# Exploring a minibinder for a bacterial DUF2442 domain-containing protein

The target sequence: MGTLTADLIPLAASVHCSDDELVVSLKDGRTISVPLAWFPRLAHAAQSARTNYEILGNGEGIHWPDLDEDISIIGLLAGRASVEYNQRGSRLSPAADR

The starting binder, 76 residues long: PSIADLYALLARLGRLIRELRKKAPRSKELRNSRRFHRKYGRIIDAMAKGELDEPPSFIYQLLLYRIAKVRAAIAA

This is the structural model for those sequences.
């Protein structure tokens, strides 16, 4: 009986940005959708920049050369948003007056 | 590629960025490359500590891509 763990490595086949979502099609037939707002560089980009992407690491990640954005598929499945998005969701300034 | 291979490329990128700064201190590529170097320095440090599980081959290819862009900007 074979192991199932070797078939759990998620690899991207293609990427699409809608108005509201980043949609990644995986080589195993699954599709991942996350909010585009998680990646402001993509959300604020022209459609030509969004469609100009490269799949790297044989599907392990995606690179957008015009935007200098990089997303790993492992990170996407773990629910990791961009640094820029996470900073918008936290305190605007630290309490540092003493 | 090993964590050591990633650090070696990161160090090479750092040297090339210093060279680009001398040649083109206001260039778009200098700003982009410095941001990239800071981001991946932190990521590789976290990987080395076992705190992050990013794929080394993906990062290796990104580093090679950035090195090539900086070299082209120096040569321009």
């Amino acid at each position: 009986m074979g192991t199932l763990t070797a078939d759990l490595i998620p690899l991207a086949a293609s990427v699409h940005c809608s108005d509201d979502e980043l949609v990644v099609s995986l080589k195993d037939g699954r599709t991942i959708s996350v909010p585009l707002a998680w990646f402001p560089r993509l959300a604020h980009a022209a459609q030509s920049a969004r469609t100009n992407y490269e799949i790297l690491g044989n599907g392990e990640g995606i690179h957008w050369p015009d935007l200098d954005e990089d997303i790993s598929i492992i990170g996407l499945l773990a629910g990791r948003a961009s640094v820029e998005y996470n900073q918008r969701g936290s305190r605007l300034s630290p309490a540092a007056d003493r | 590629p090993s964590i050591a291979d990633l650090y070696a490329l990161l160090a090479r990128l750092g040297r090339l960025i210093r060279e680009l700064r001398k040649k083109a201190p206001r260039s778009k590529e200098l700003r982009n490359s410095r941001r990239f170097h800071r981001k991946y320095g932190r990521i590789i440090d976290a990987m080395a500590k076992g705190e992050l599980d990013e794929p080394p081959s993906f990062i290796y290819q990104l580093l090679l891509y950035r090195i090539a862009k900086v070299r082209a900007a120096i040569a321009a």

The site lay mostly along the target's strands, where hydrophobic L56, I62 and I71 mixed with acidic E54, E60, D68, E69 and D70. The target also contributed R41 from a helix and R80 from a loop.

Every structure and binding effect here was computed, and none was measured. Each round tested one substitution against the best design so far, which we'll call the reference.

## Round 1: F58I

Consider F58I, which worsened predicted binding and was dropped. On the binder's third helix, F58 had nestled against target L56, G61, I62, I71 and S72, with a backbone hydrogen bond to E60. Isoleucine reached only L56, E60 and G61, suggesting that the broad ring was needed to cover this patch.

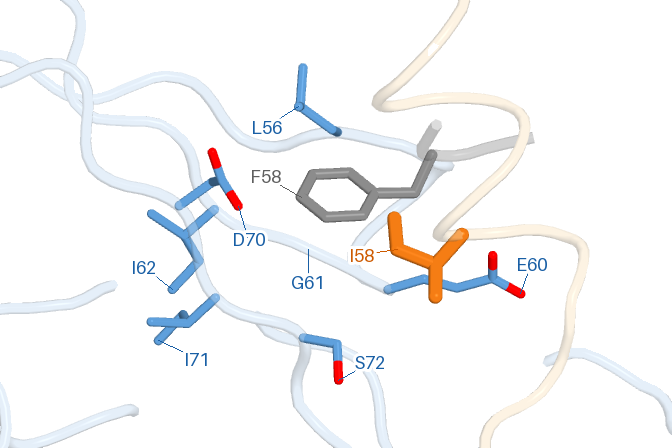
F58I, with the old side chain gray, the new one orange, and target residues including L56, I62 and I71 blue. Here and below, any dashes link polar atoms that lie close in one sampled model; the discussion ignores those that don't recur across predictions.

## Round 2: D53E

When D53E was introduced, modelled binding stayed about the same, and the reference stood. The aspartate, in a binder loop, had grazed target I74. Glutamate made a backbone hydrogen bond to target R80, with no evident benefit.

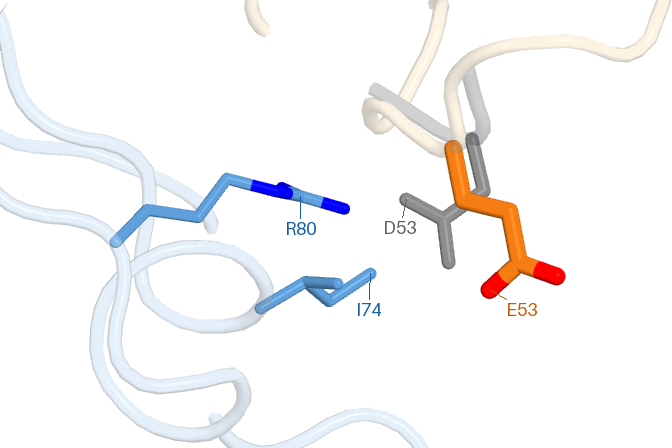
D53E beside target I74 and R80.

## Round 3: Y40A

With Y40A applied, predicted binding went down, so tyrosine stayed. From the binder's second helix, Y40 had both leaned on target D70 and hydrogen-bonded to it. Alanine did neither, and binder K39 also lost its salt bridge to D70, so the tyrosine may have supported its neighbour too.

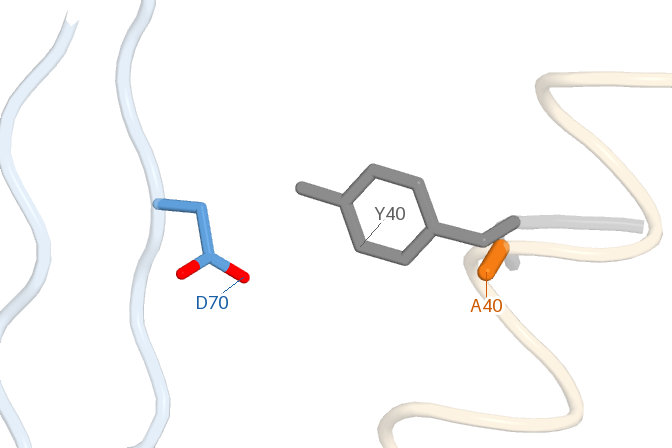
Y40A beside target D70.

## Round 4: E54Q

The modelled interaction between the target and the E54Q variant suffered, and the substitution was discarded. In the binder's loop, glutamine preserved the hydrogen bond to target S72 but gave up the salt bridge with target R80. Since the two side chains are so alike in shape, charge probably made the difference.

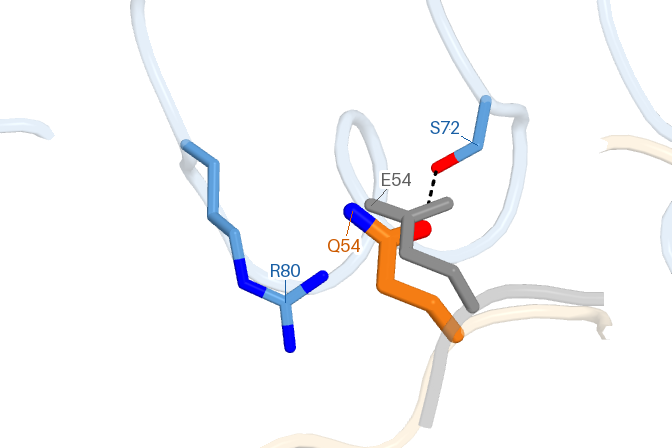
Binder E54Q with target S72 and R80.

## Round 5: K69D

K69D seemed to diminish predicted affinity sharply and was rejected. Binder K69, on the third helix, had only brushed target P65, yet the variant could not be placed reliably on the target. That light contact hardly explains the loss; perhaps the acidic site repelled the new negative charge.

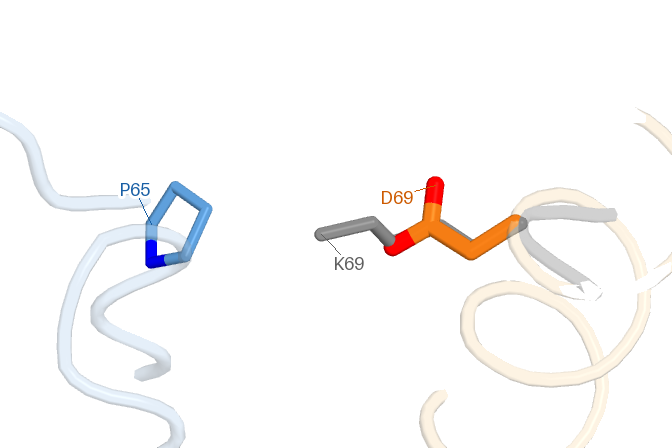
K69D near target P65, with the variant laid onto the earlier design's pose.

## Round 6: R66K

Now consider R66K, which greatly improved predicted binding and became the reference. Like arginine, lysine formed a salt bridge from the binder's third helix to target D68. The differences appeared elsewhere: binder N32 gained a hydrogen bond to target R41, and binder R35 a salt bridge with target E69, although binder E29 came near the like-charged target D68. The smaller lysine may have let the neighbouring helix settle closer.

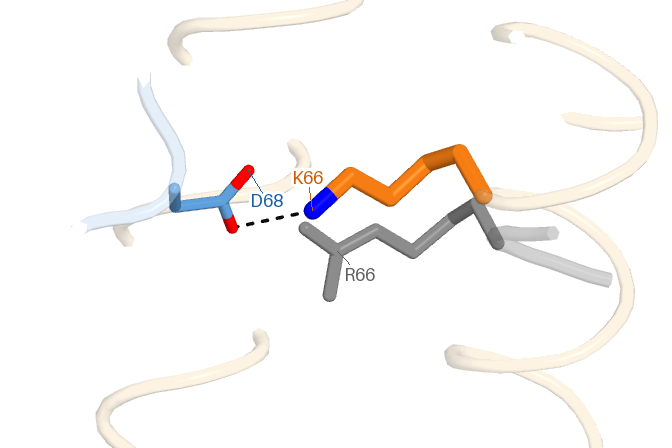
R66K beside target D68.

## Round 7: K66L

When K66L was introduced, computed binding weakened severely, so lysine stayed. Leucine had no charge to continue the salt bridge with target D68, and no dependable bound arrangement emerged. This position apparently needed a positive side chain.

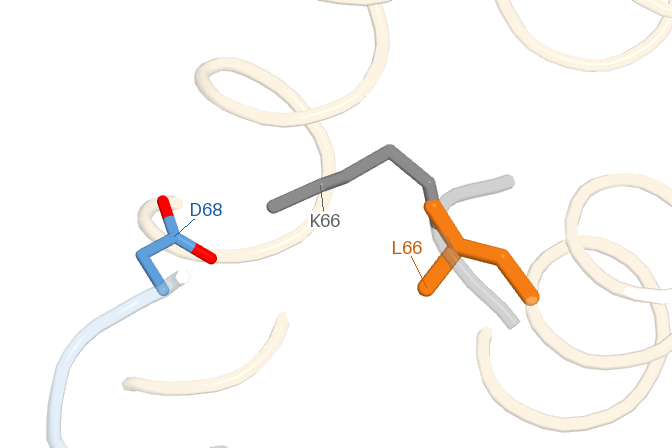
K66L beside target D68.

## Round 8: S57A

Applying S57A sent predicted binding down, and it was set aside. Early in the binder's third helix, serine had hydrogen-bonded to target E60, which alanine merely skimmed. Losing the hydroxyl with nothing in exchange was the likely cost.

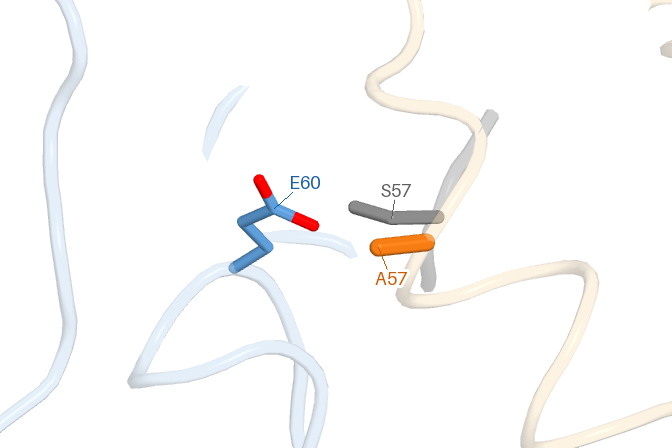
S57A beside target E60.

## Round 9: K39Y

The predicted interaction with the K39Y variant suffered badly, and the reference held. From the binder's second helix, K39 had formed salt bridges with target E69 and D70, hydrogen-bonded to the D70 backbone and rested on target V83. Tyrosine kept only the V83 contact, presumably because a neutral ring could not stand in for an ammonium group beside those acids.

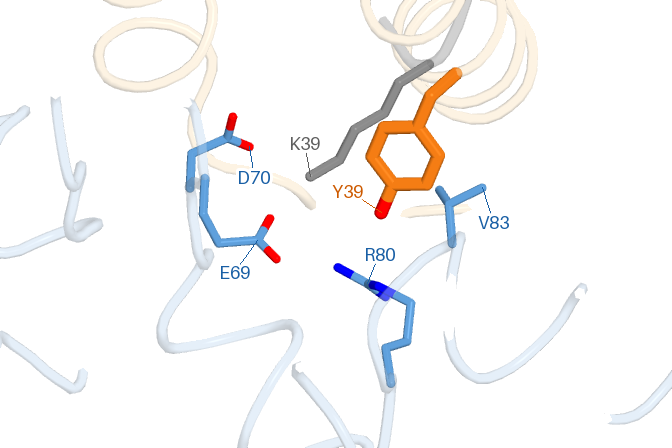
K39Y among target E69, D70, R80 and V83.

## Round 10: K28G

K28G seemed to leave computed affinity intact and was not carried forward. Neither residue at this position in the binder's second helix made lasting contact with the target, so there was probably little to lose.

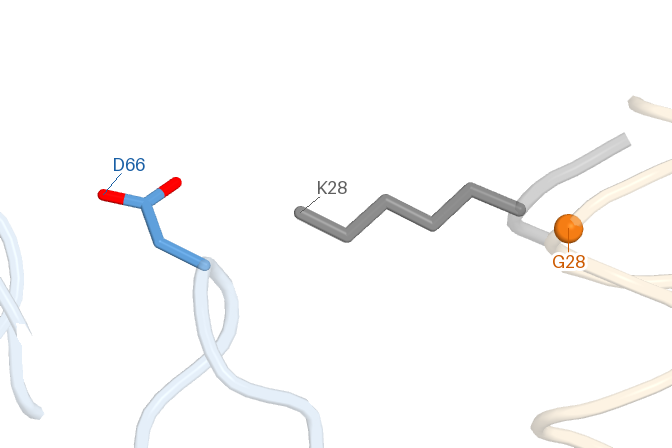
K28G with target D66.

## Round 11: F58M

Take F58M, which worsened modelled binding and was dropped. Methionine stayed against target E60, G61 and S72, but lost L56, I71 and the backbone hydrogen bond to E60. As with isoleucine, being hydrophobic was apparently not enough without the ring's breadth.

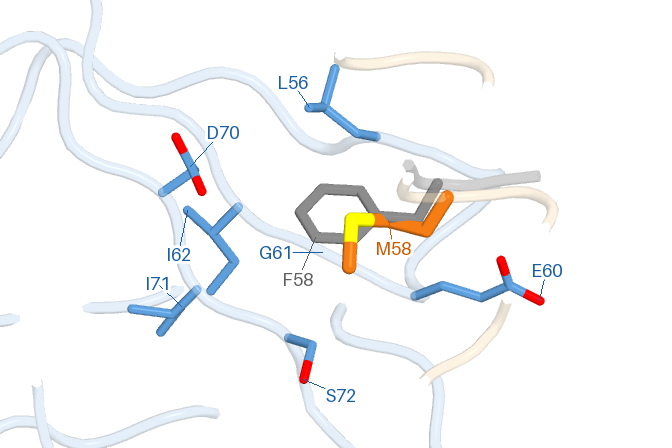
F58M among target residues including L56, E60, G61, I71 and S72.

## Round 12: L52Q

With L52Q introduced, predicted binding hardly moved, and leucine was retained. In the binder's loop, leucine had lain against target R80, whereas glutamine scarcely reached it. Binder P55 meanwhile picked up target S72. Either the leucine contact mattered little or the new one compensated.

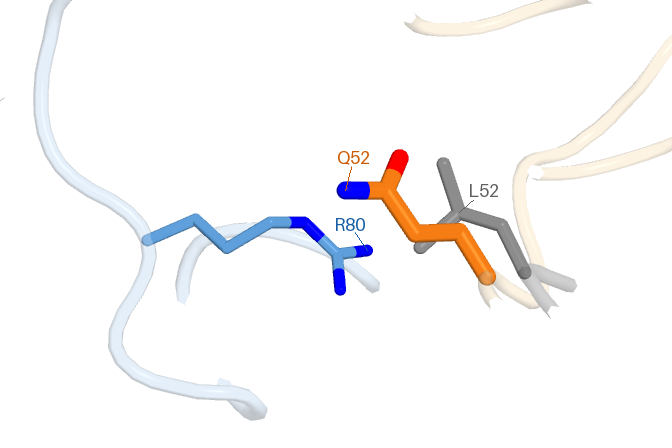
L52Q beside target R80.

## Round 13: S57F

When S57F was applied, predicted binding went up, and this variant became the reference. Phenylalanine traded serine's hydrogen bond to target E60 for a seat against target G57, while binder P55 gained contact with target S72. Glycine leaves its backbone accessible, and covering that surface may have more than repaid the lost bond.

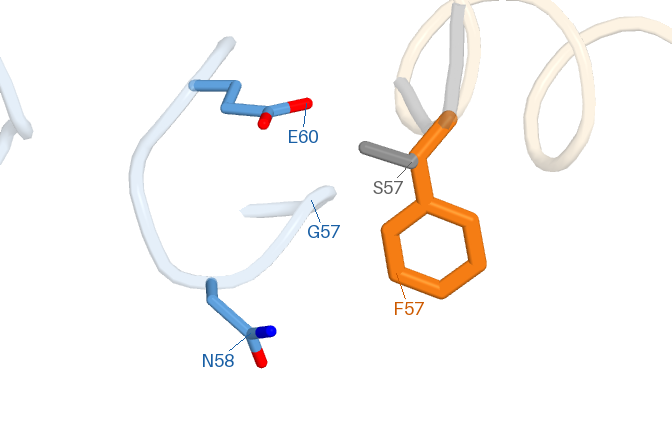
S57F with target G57, N58 and E60.

## Round 14: Y40F

The computed interaction with the Y40F variant suffered heavily, so tyrosine remained. The ring still met target D70, but the hydrogen bond was gone. Among other shifts, binder N32 lost its bond to target R41. Together with Y40A, this pointed to the hydroxyl as a key part of the tyrosine.

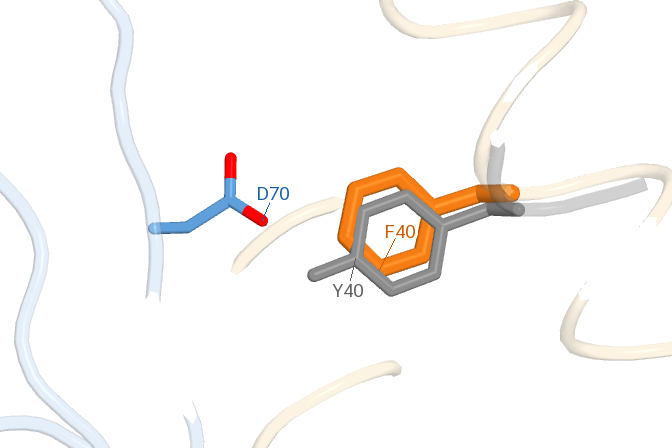
Y40F beside target D70.

## Round 15: L62H

L62H seemed to diminish predicted affinity drastically and was rejected. On the binder's third helix, leucine had fitted against target L56, H63 and D70. With histidine, the binder's placement became uncertain, so we can only infer that a polar, rigid ring suited this space poorly.

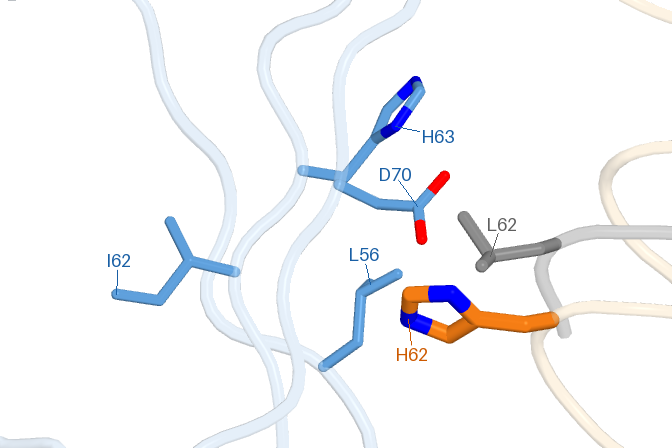
L62H among target L56, I62, H63 and D70.

## Round 16: K39I

Consider K39I, which made modelled binding far worse and was discarded. Like tyrosine, isoleucine held on to target V83 while losing the salt bridges to E69 and D70 and the backbone hydrogen bond. Such different neutral shapes faring alike suggested that lysine's charged tip was what mattered.

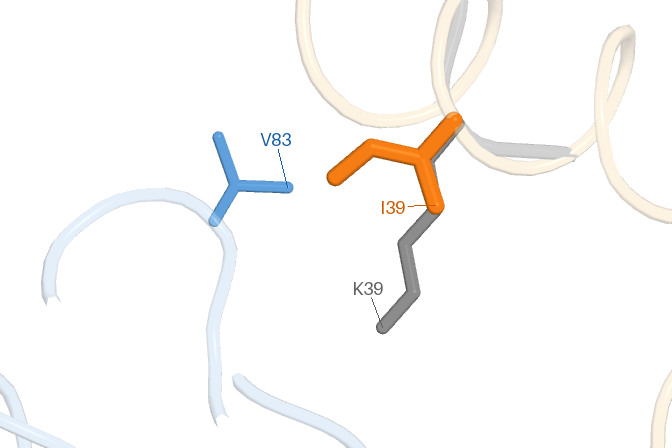
K39I near target V83, with the old binder laid onto the new pose.

## Round 17: Y65R

When Y65R was introduced, predicted binding improved, giving a new reference. Tyrosine, on the binder's third helix, had rested on target H63. Arginine instead formed a salt bridge with target E54 and lay along target L56. Binder Q61 also reached L56, and binder K69 hydrogen-bonded to the backbone of target P65. Pairing another target acid with a positive charge plausibly drove the gain.

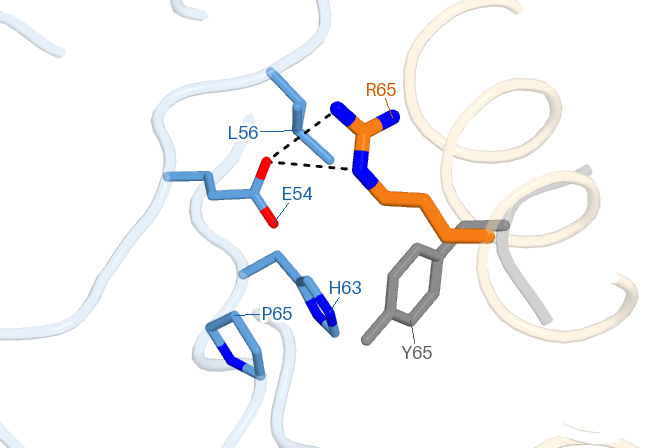
Y65R with target E54, L56, H63 and P65.

## Round 18: F57N

With F57N applied, predicted binding stayed flat, and phenylalanine was kept. Asparagine made only glancing contact with target G57 and E60, where the ring had sat against G57. The contacts don't explain the tie, which cautions against crediting the earlier gain to an aromatic ring specifically.

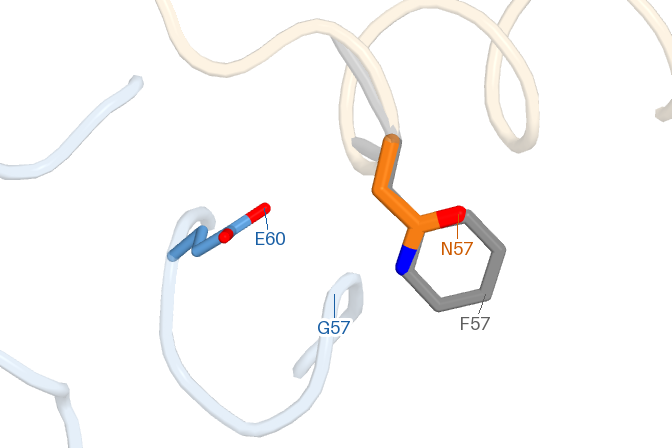
F57N with target G57 and E60.

## R66K+S57F+Y65R

The best design carried R66K+S57F+Y65R and was predicted to bind far better than the start, with a confidently modelled interface.

Its sequence: PSIADLYALLARLGRLIRELRKKAPRSKELRNSRRFHRKYGRIIDAMAKGELDEPPFFIYQLLLRKIAKVRAAIAA

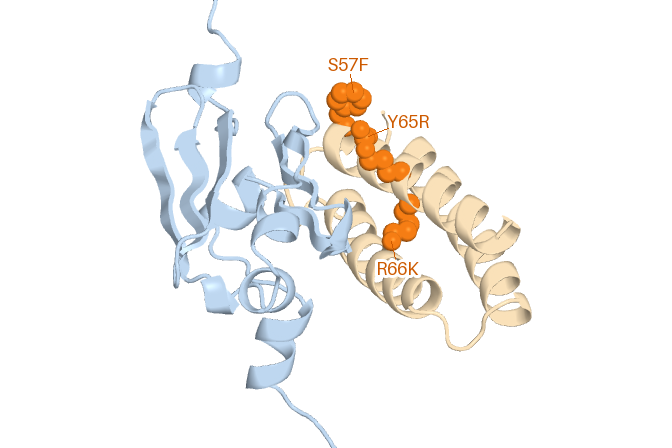
The whole final complex, with the target pale blue, the binder pale orange, and side chains that differ from the start as orange spheres.

So what did this target want? Above all, the predictions favored positive charges facing its acids: binder K39 against target E69 and D70, binder R65 against target E54, and binder K66 against target D68, where lysine did much better than arginine. They also favored a tyrosine at binder position 40, offering its hydroxyl to target D70, and a negative charge at binder position 54 for target R80.

Alongside those polar contacts, the predictions favored phenylalanine at binder position 58 and leucine at 62, covering the target's strands. At binder position 57, phenylalanine beat serine and asparagine matched phenylalanine, while alanine fell short of serine. Binder positions 28, 52 and 53 tolerated the substitutions tried.

The binder changes to avoid, by these predictions, were removing the charge at 39, 54 or 66, reversing it at 69, stripping the hydroxyl from 40, trading the ring at 58 for a smaller hydrophobic side chain, and placing histidine at 62.